Target, a response regulator from Hymenobacteraceae: MERIKCVLVVDDDHSANFITKKIISRVDCTEEVLVALNGAEALSILQERCVAGSTKPCPQLILLDVKMPVMDGFEFLRNYEMLALEESQKPVIIMLSTSTNPKDLQQAQEFHIGEFLNKPLRVSQLEQLLEKYFNLDPTSTLQESN
Starting binder, a minibinder of 84 residues: MRERIEELADRLLDLRMAVFDRLERAEERGDGRAEYYREEFERINAIMGFIERILEAGLPDEEKEREYEILYRLFEEFYRELRQ

Structure prediction before any mutation:
């Protein structure tokens, strides 16, 4: 079964990160999981990984918490856009929030993100995202000519 | 012992979502039990964080075994409380 190469989880909460890694492991959708505790760490990872000559894969999916110290999710997005990544290297960005906040949803519309979801992230939601954005179904991919 | 603690974390992950499903239904109906399920959800989140710290701490096997027994009893209590 084909998997994506790298998922980046961006959340300042260590317990949330452990839980998200367990969800990702259960889906078995990726070869590598990276964790950033704020937007600044996430940017550093992208700057290292998503440049010409890098030997390590650029994240293909980012699970981005909205509220974090140091650099929150929206600040990250503003700085991410300034990186001007090549289209083929652009991750799918999924924003995660603990509440339905119309202002956060409106603000998210200013950016090119994949989706804005409420926490907690469900295994089924991750499976649906992988199918939608990467044409992967960890439980059933037999419809492809593989 | 590490494998047993990780298995317990996987079972707690399932229980966590079962509690959240009950929270969602309680909130939709205006059920007085919504606060109870919210508190249980947060307790499970905290226990998952505690499990991570145990796995990272490099404790002797005897201490890990004692922690496992405590965690397993907590899991059983949560599981019984959710059954109808």

The site lies mostly on one target helix, with H14, S15, F18, I19, K22, I23 and R26, beside loop residues D13, K119, P120, L121 and R122. It mixes a greasy strip (F18, I19, I23, P120) with positive charges (K22, R26, R122).

Two binder helices cover it. On helix 1, D10 forms a salt bridge with K22, D14 with R26, and D21 and E24 with R122, while A9, L13, R16, M17 and F20 pack between them. On helix 2, F41, N45, M48, I51, E52 and L55 pack mainly on F18, I19 and P120.

Structures and binding effects alike are computed from modelled interfaces; nothing here is measured. Each step changes the parent, the best design so far, and its replacements are kept only if the prediction improves.

### Step 1: M48L, F50Y, E52A

Problem: On helix 2, M48 packs on target F18 and I19, E52 packs on F18, and F50 has no steady target contact. What happens when they become L, Y and A?

Solution: The trio is predicted to boost binding and becomes the parent. L48 and A52 keep the old contacts, Y50 still makes none, and E6 gains a salt bridge with K22. Perhaps A52 suits F18 better because it places no charge against an aromatic ring, but the three changes are not separated.

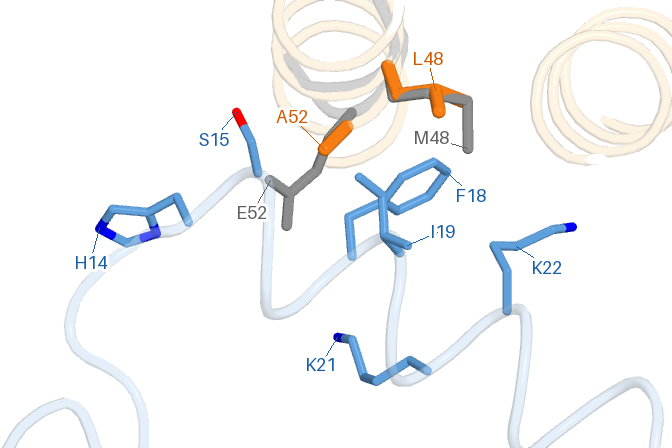
M48L and E52A near target F18 and I19, with old side chains gray, new ones orange and target residues blue. In every panel, a dashed line is a polar contact in that particular model; the text counts only contacts that most of the models share.

### Step 2: R16Y, F20H, N45E

Problem: In the parent, R16 packs on I19, F20 on P120 and N45 on I19. How do Y16, H20 and E45 compare?

Solution: The new version comes out ahead in the prediction, so all three replacements are carried forward. Y16 packs on both I19 and P120. H20 keeps P120 and adds a hydrogen bond to R122. E45 hydrogen-bonds to S15 through its backbone, though its charge sits near that of D13. E24 loses its salt bridge with R122. A likely benefit is Y16, whose aromatic ring suits greasy neighbors better than a charged arginine.

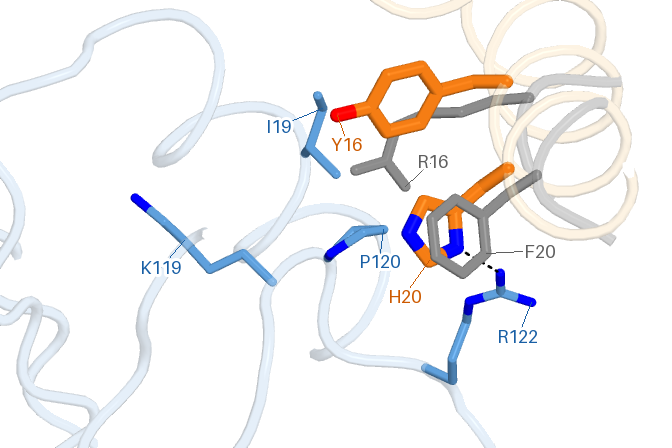
R16Y and F20H beside target I19, P120 and R122.

### Step 3: E6I, D21I, A52G

Problem: E6 lightly contacts K22, D21 forms a salt bridge with R122, and A52 packs on H14 and F18. Can I, I and G replace them?

Solution: Predicted affinity is much lower, and the parent stays. I6 makes only slight contact with K22, I21 has no steady partner, and G52 just grazes F18. E24 regains a salt bridge with R122, but D10 loses its own with R26. Probably the uncharged I21 is a poor answer to R122, and G52 offers F18 too little side chain.

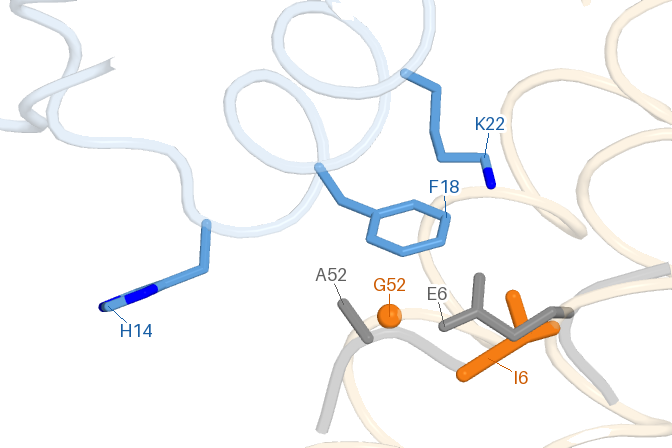
E6I and A52G near target H14, F18 and K22.

### Step 4: A9D, D14Y, L48V

Problem: A9 packs on F18, D14 forms a salt bridge with R26, and L48 packs on F18 and I19. What do D9, Y14 and V48 do?

Solution: This is expected to be a far weaker binder, so the parent is unchanged. The model finds no reliable placement, and new contacts cannot be read. One plausible problem is charge: D9 puts an acid by greasy F18, while Y14 removes one from R26.

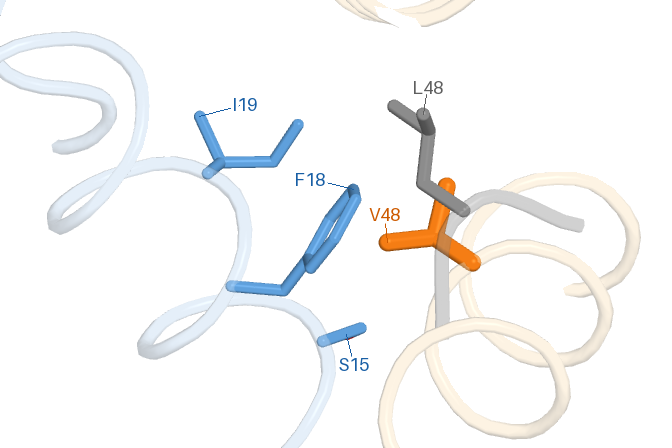
L48V near target S15, F18 and I19.

### Step 5: E45L, R53H

Problem: E45 hydrogen-bonds to S15 through its backbone but lies near like-charged D13. R53 brushes H14. Would L45 and H53 serve better?

Solution: The pair is predicted to diminish binding strongly, and neither is kept. L45 only lightly meets S15 and I19, and H53 has no steady contact. D10 loses its salt bridge with R26, and M17 loses its packing on I23 and P120. Removing the charge near D13 evidently does not make up for the rest, though the contacts do not show which replacement matters more.

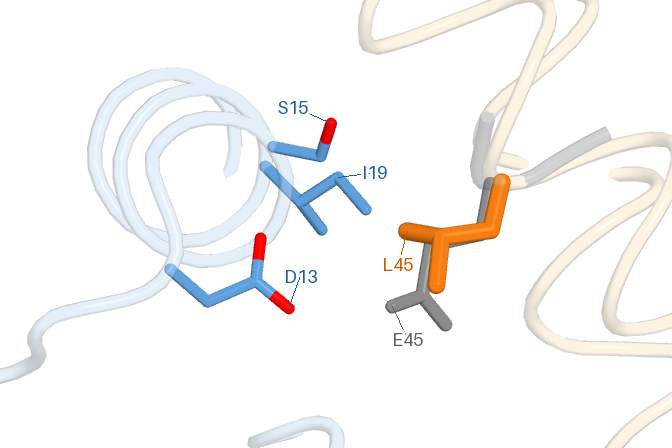
E45L near target D13, S15 and I19.

### Step 6: E6D, L13W, A46Y

Problem: E6 lightly contacts K22, L13 packs on I19, K22 and R26, and A46 has no steady target contact. Is there room for D6, W13 and Y46?

Solution: The answer in the prediction is a large drop, and the parent stands. No trustworthy pose emerges, so the contacts offer no explanation. Size is a reasonable suspect, since W13 is much bulkier than the leucine it replaces.

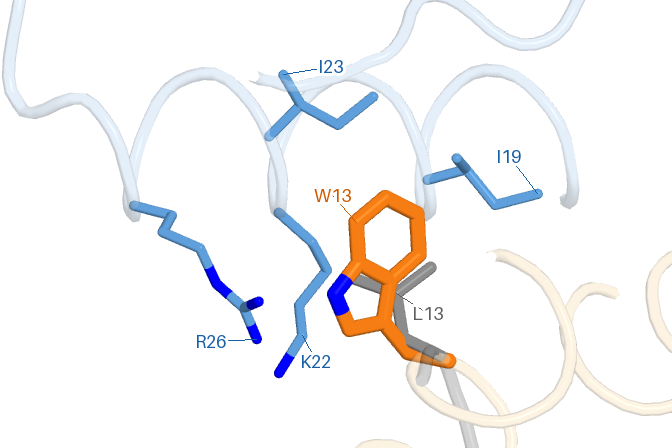
L13W near target I19, K22, I23 and R26.

### Step 7: D21Q, R53Y, E56H

Problem: D21 holds a salt bridge with R122, while R53 and E56 each lightly touch H14. What follows from Q21, Y53 and H56?

Solution: Binding is predicted to be much weaker, and the parent remains. None of the three new residues has a steady target contact. The D10 salt bridge with R26 also goes, as does M17's packing on I23. Q21 is polar but uncharged, so it likely cannot replace an acid facing R122.

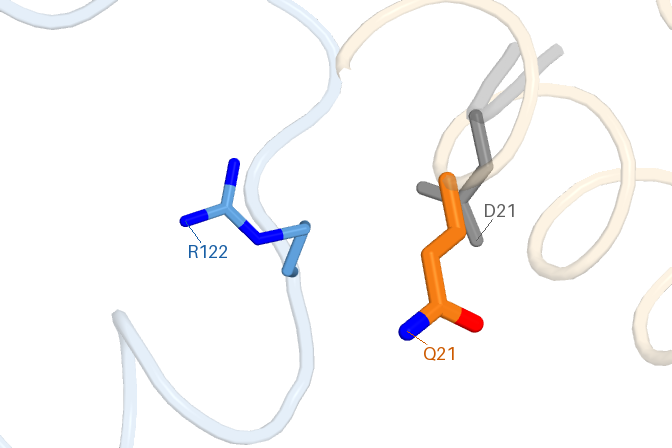
D21Q beside target R122.

### Step 8: M17L, L48H, E56D

Problem: M17 packs on I23, P120 and R122, L48 on F18 and I19, and E56 grazes H14. How well do L17, H48 and D56 substitute?

Solution: They come out far behind in the prediction and are dropped. L17 keeps P120 and R122 but loses I23. H48 still packs on F18 and I19, and D56 has no steady contact. H48 may be too polar for its greasy surroundings, even with its contacts intact.

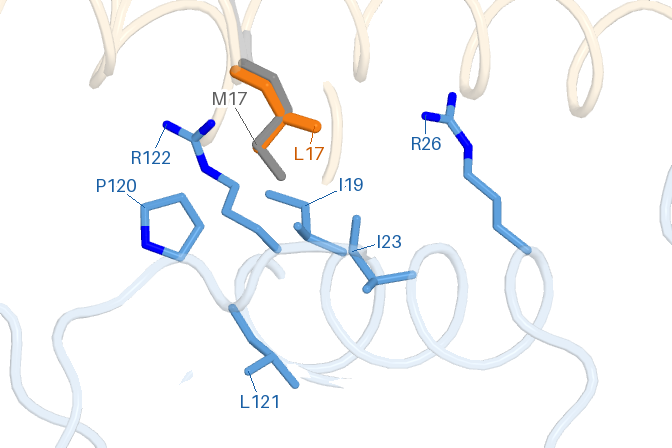
M17L near target I23, P120 and R122.

### Step 9: E45D, L48I

Problem: E45 makes a backbone hydrogen bond to S15 near D13, and L48 packs on F18 and I19. Are the close relatives D45 and I48 interchangeable with them?

Solution: Not according to the prediction, which puts affinity far lower; the parent is retained. D45 still hydrogen-bonds to S15 and still sits near D13, and I48 even adds packing on S15. Elsewhere, D10 loses its salt bridge with R26 and F41 its packing on P120. The local contacts do not explain so large a fall.

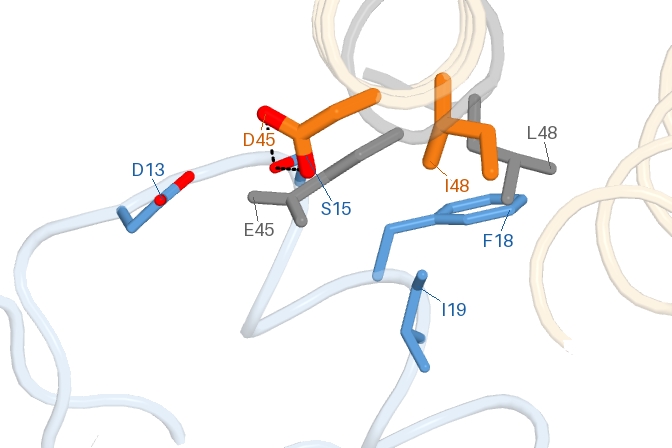
E45D and L48I near target D13, S15, F18 and I19.

### Step 10: E6D, E40Q

Problem: E6 only lightly contacts K22, and E40 has no steady target contact. Do D6 and Q40 change anything?

Solution: Yes: the pair is expected to be a stronger binder and becomes the parent. D6 forms a salt bridge with K22 and a backbone hydrogen bond to it, while Q40 still touches nothing steadily. The gain plausibly comes from D6 pairing its negative charge with K22, but Q40 cannot be ruled out.

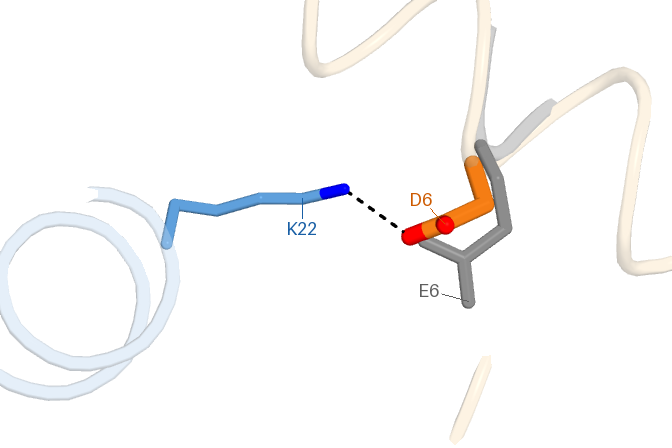
E6D beside target K22.

### Step 11: H20E, G49S, A52M

Problem: H20 packs on P120 and hydrogen-bonds to R122, G49 lightly touches H14 and S15, and A52 packs on H14 and F18. What about E20, S49 and M52?

Solution: Predicted affinity is far lower, and the parent holds. The interface cannot be placed with confidence. An acid at 20 might have been expected to suit R122, so charge alone does not account for the result; the added bulk at 49 and 52 may contribute.

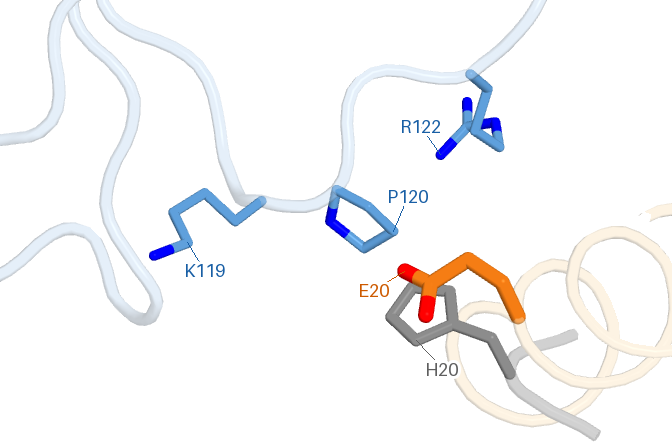
H20E near target P120 and R122.

### Step 12: Y16K, I51L

Problem: Y16 packs on I19 and P120, and I51 packs on F18. Can K16 and L51 take over?

Solution: The change is predicted to diminish binding greatly, so both originals stay. The pose is not dependable. I51L swaps one greasy residue for another, whereas K16 brings a positive charge to I19 and P120, which is the likelier trouble.

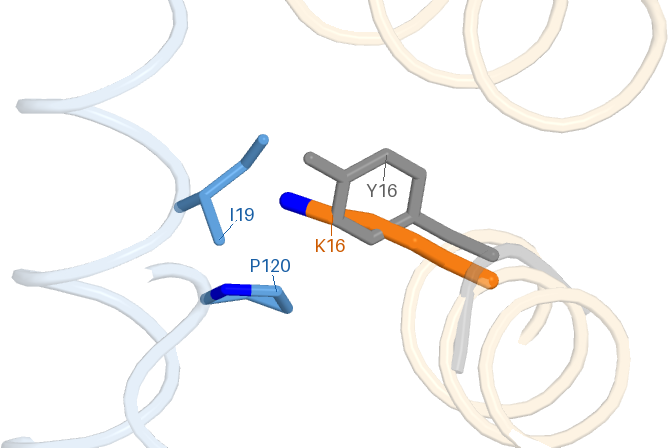
Y16K near target I19 and P120, with the variant laid onto the earlier design's pose.

### Step 13: D6E, D10P, E56D

Problem: D6 and D10 both form salt bridges with K22; D6 also makes a backbone hydrogen bond to K22, and D10 one to R26. E56 grazes H14. What do E6, P10 and D56 give?

Solution: A much weaker binder is expected, and the parent is kept. No confident arrangement is found. P10 removes an acid from K22, and proline tends to disrupt helices, so it is the likeliest culprit.

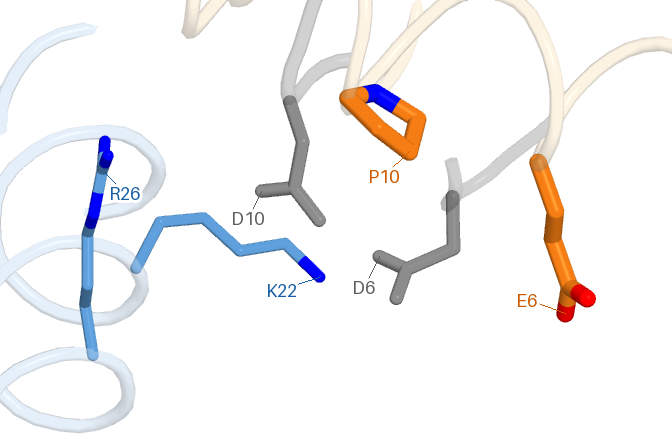
D6E and D10P near target K22 and R26.

### Step 14: D6F, D10N

Problem: The same two acids, D6 and D10, now become F and N. Can an aromatic and a neutral polar residue hold K22?

Solution: The design falls far behind in the prediction, leaving the parent in place. F6 barely meets K22. N10 hydrogen-bonds to K22 and keeps the backbone hydrogen bond to R26, but the salt bridges with K22 are gone. Losing two negative charges beside a lysine is the probable cause.

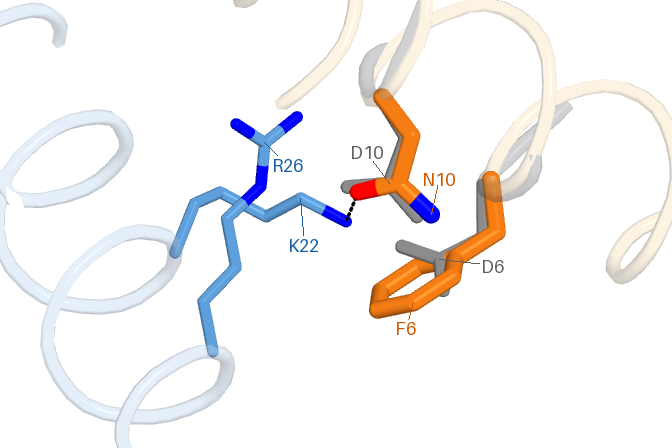
D6F and D10N near target K22 and R26.

### Step 15: M17E, E45N, R53K

Problem: M17 packs on I23, P120 and R122, E45 makes its backbone hydrogen bond to S15, and R53 packs on H14. Would E17, N45 and K53 do more?

Solution: Binding is predicted to be much weaker, and the parent survives. E17 does gain a salt bridge with R122 and hydrogen bonds to V123 and S124, but it loses I23 and P120. N45 and K53 make only light contacts. New polar bonds seemingly do not repay the lost greasy packing.

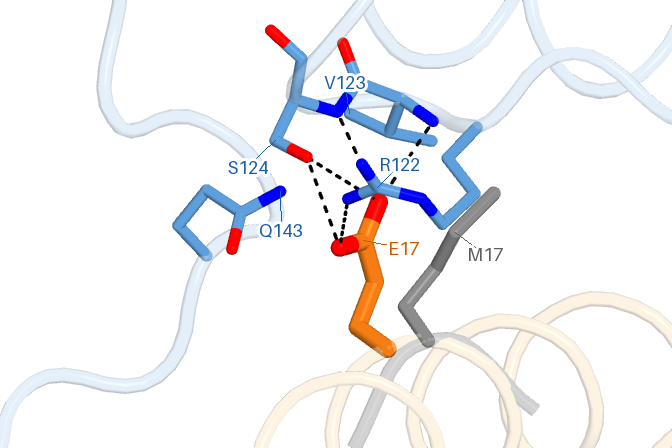
M17E near target R122, V123 and S124, with the old binder laid onto the new pose.

### Step 16: D6K, L55F

Problem: D6 pairs with K22, and L55 packs on F18. How do K6 and F55 fare?

Solution: Predicted affinity drops sharply, and neither replacement is adopted. K6 hardly contacts K22, while F55 still packs on F18. D10 and L13 lose their packing on K22. Like charges repel, so K6 facing K22 is the likely fault.

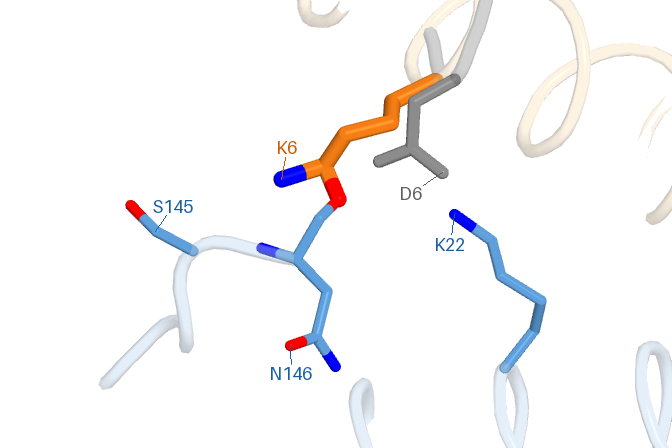
D6K near target K22, S145 and N146.

### The design that results

The last parent is the overall best, and is predicted to bind far more strongly than the start. It carries M48L, F50Y, E52A, R16Y, F20H, N45E, E6D and E40Q.

Final binder: MRERIDELADRLLDLYMAVHDRLERAEERGDGRAEYYREQFERIEAILGYIARILEAGLPDEEKEREYEILYRLFEEFYRELRQ

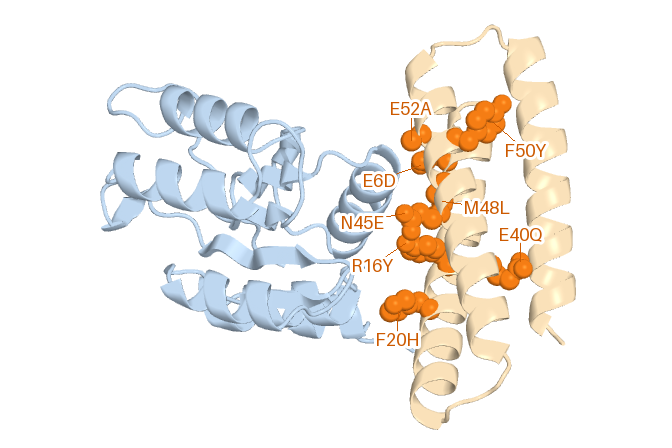
The whole final complex, target pale blue and binder pale orange, with side chains that differ from the start as orange spheres.

### What this target wants from a binder

The predictions favor acids on helix 1 facing the target's positive charges: D6 and D10 toward K22, D14 toward R26, D21 toward R122. Neutral or positive replacements at these positions all appear in losing steps. At 6, aspartate looks better than glutamate, with some doubt because other changes came along.

Between the acids, they favor greasy or aromatic side chains: L13, M17 and Y16 against I19, I23 and P120. H20 suits P120 and R122. On helix 2, F41, L48, I51 and L55 cover P120, F18 and I19, and small A9 and A52 fit against F18. At 48, even V and I appear only in losing steps. E45 is favored despite nearby D13, for reasons the contacts leave unclear.

Avoid positive charge near K22, charge against the greasy strip, and bulk at tightly packed positions. Every step combined replacements, so these lessons are tendencies, not proofs about single residues.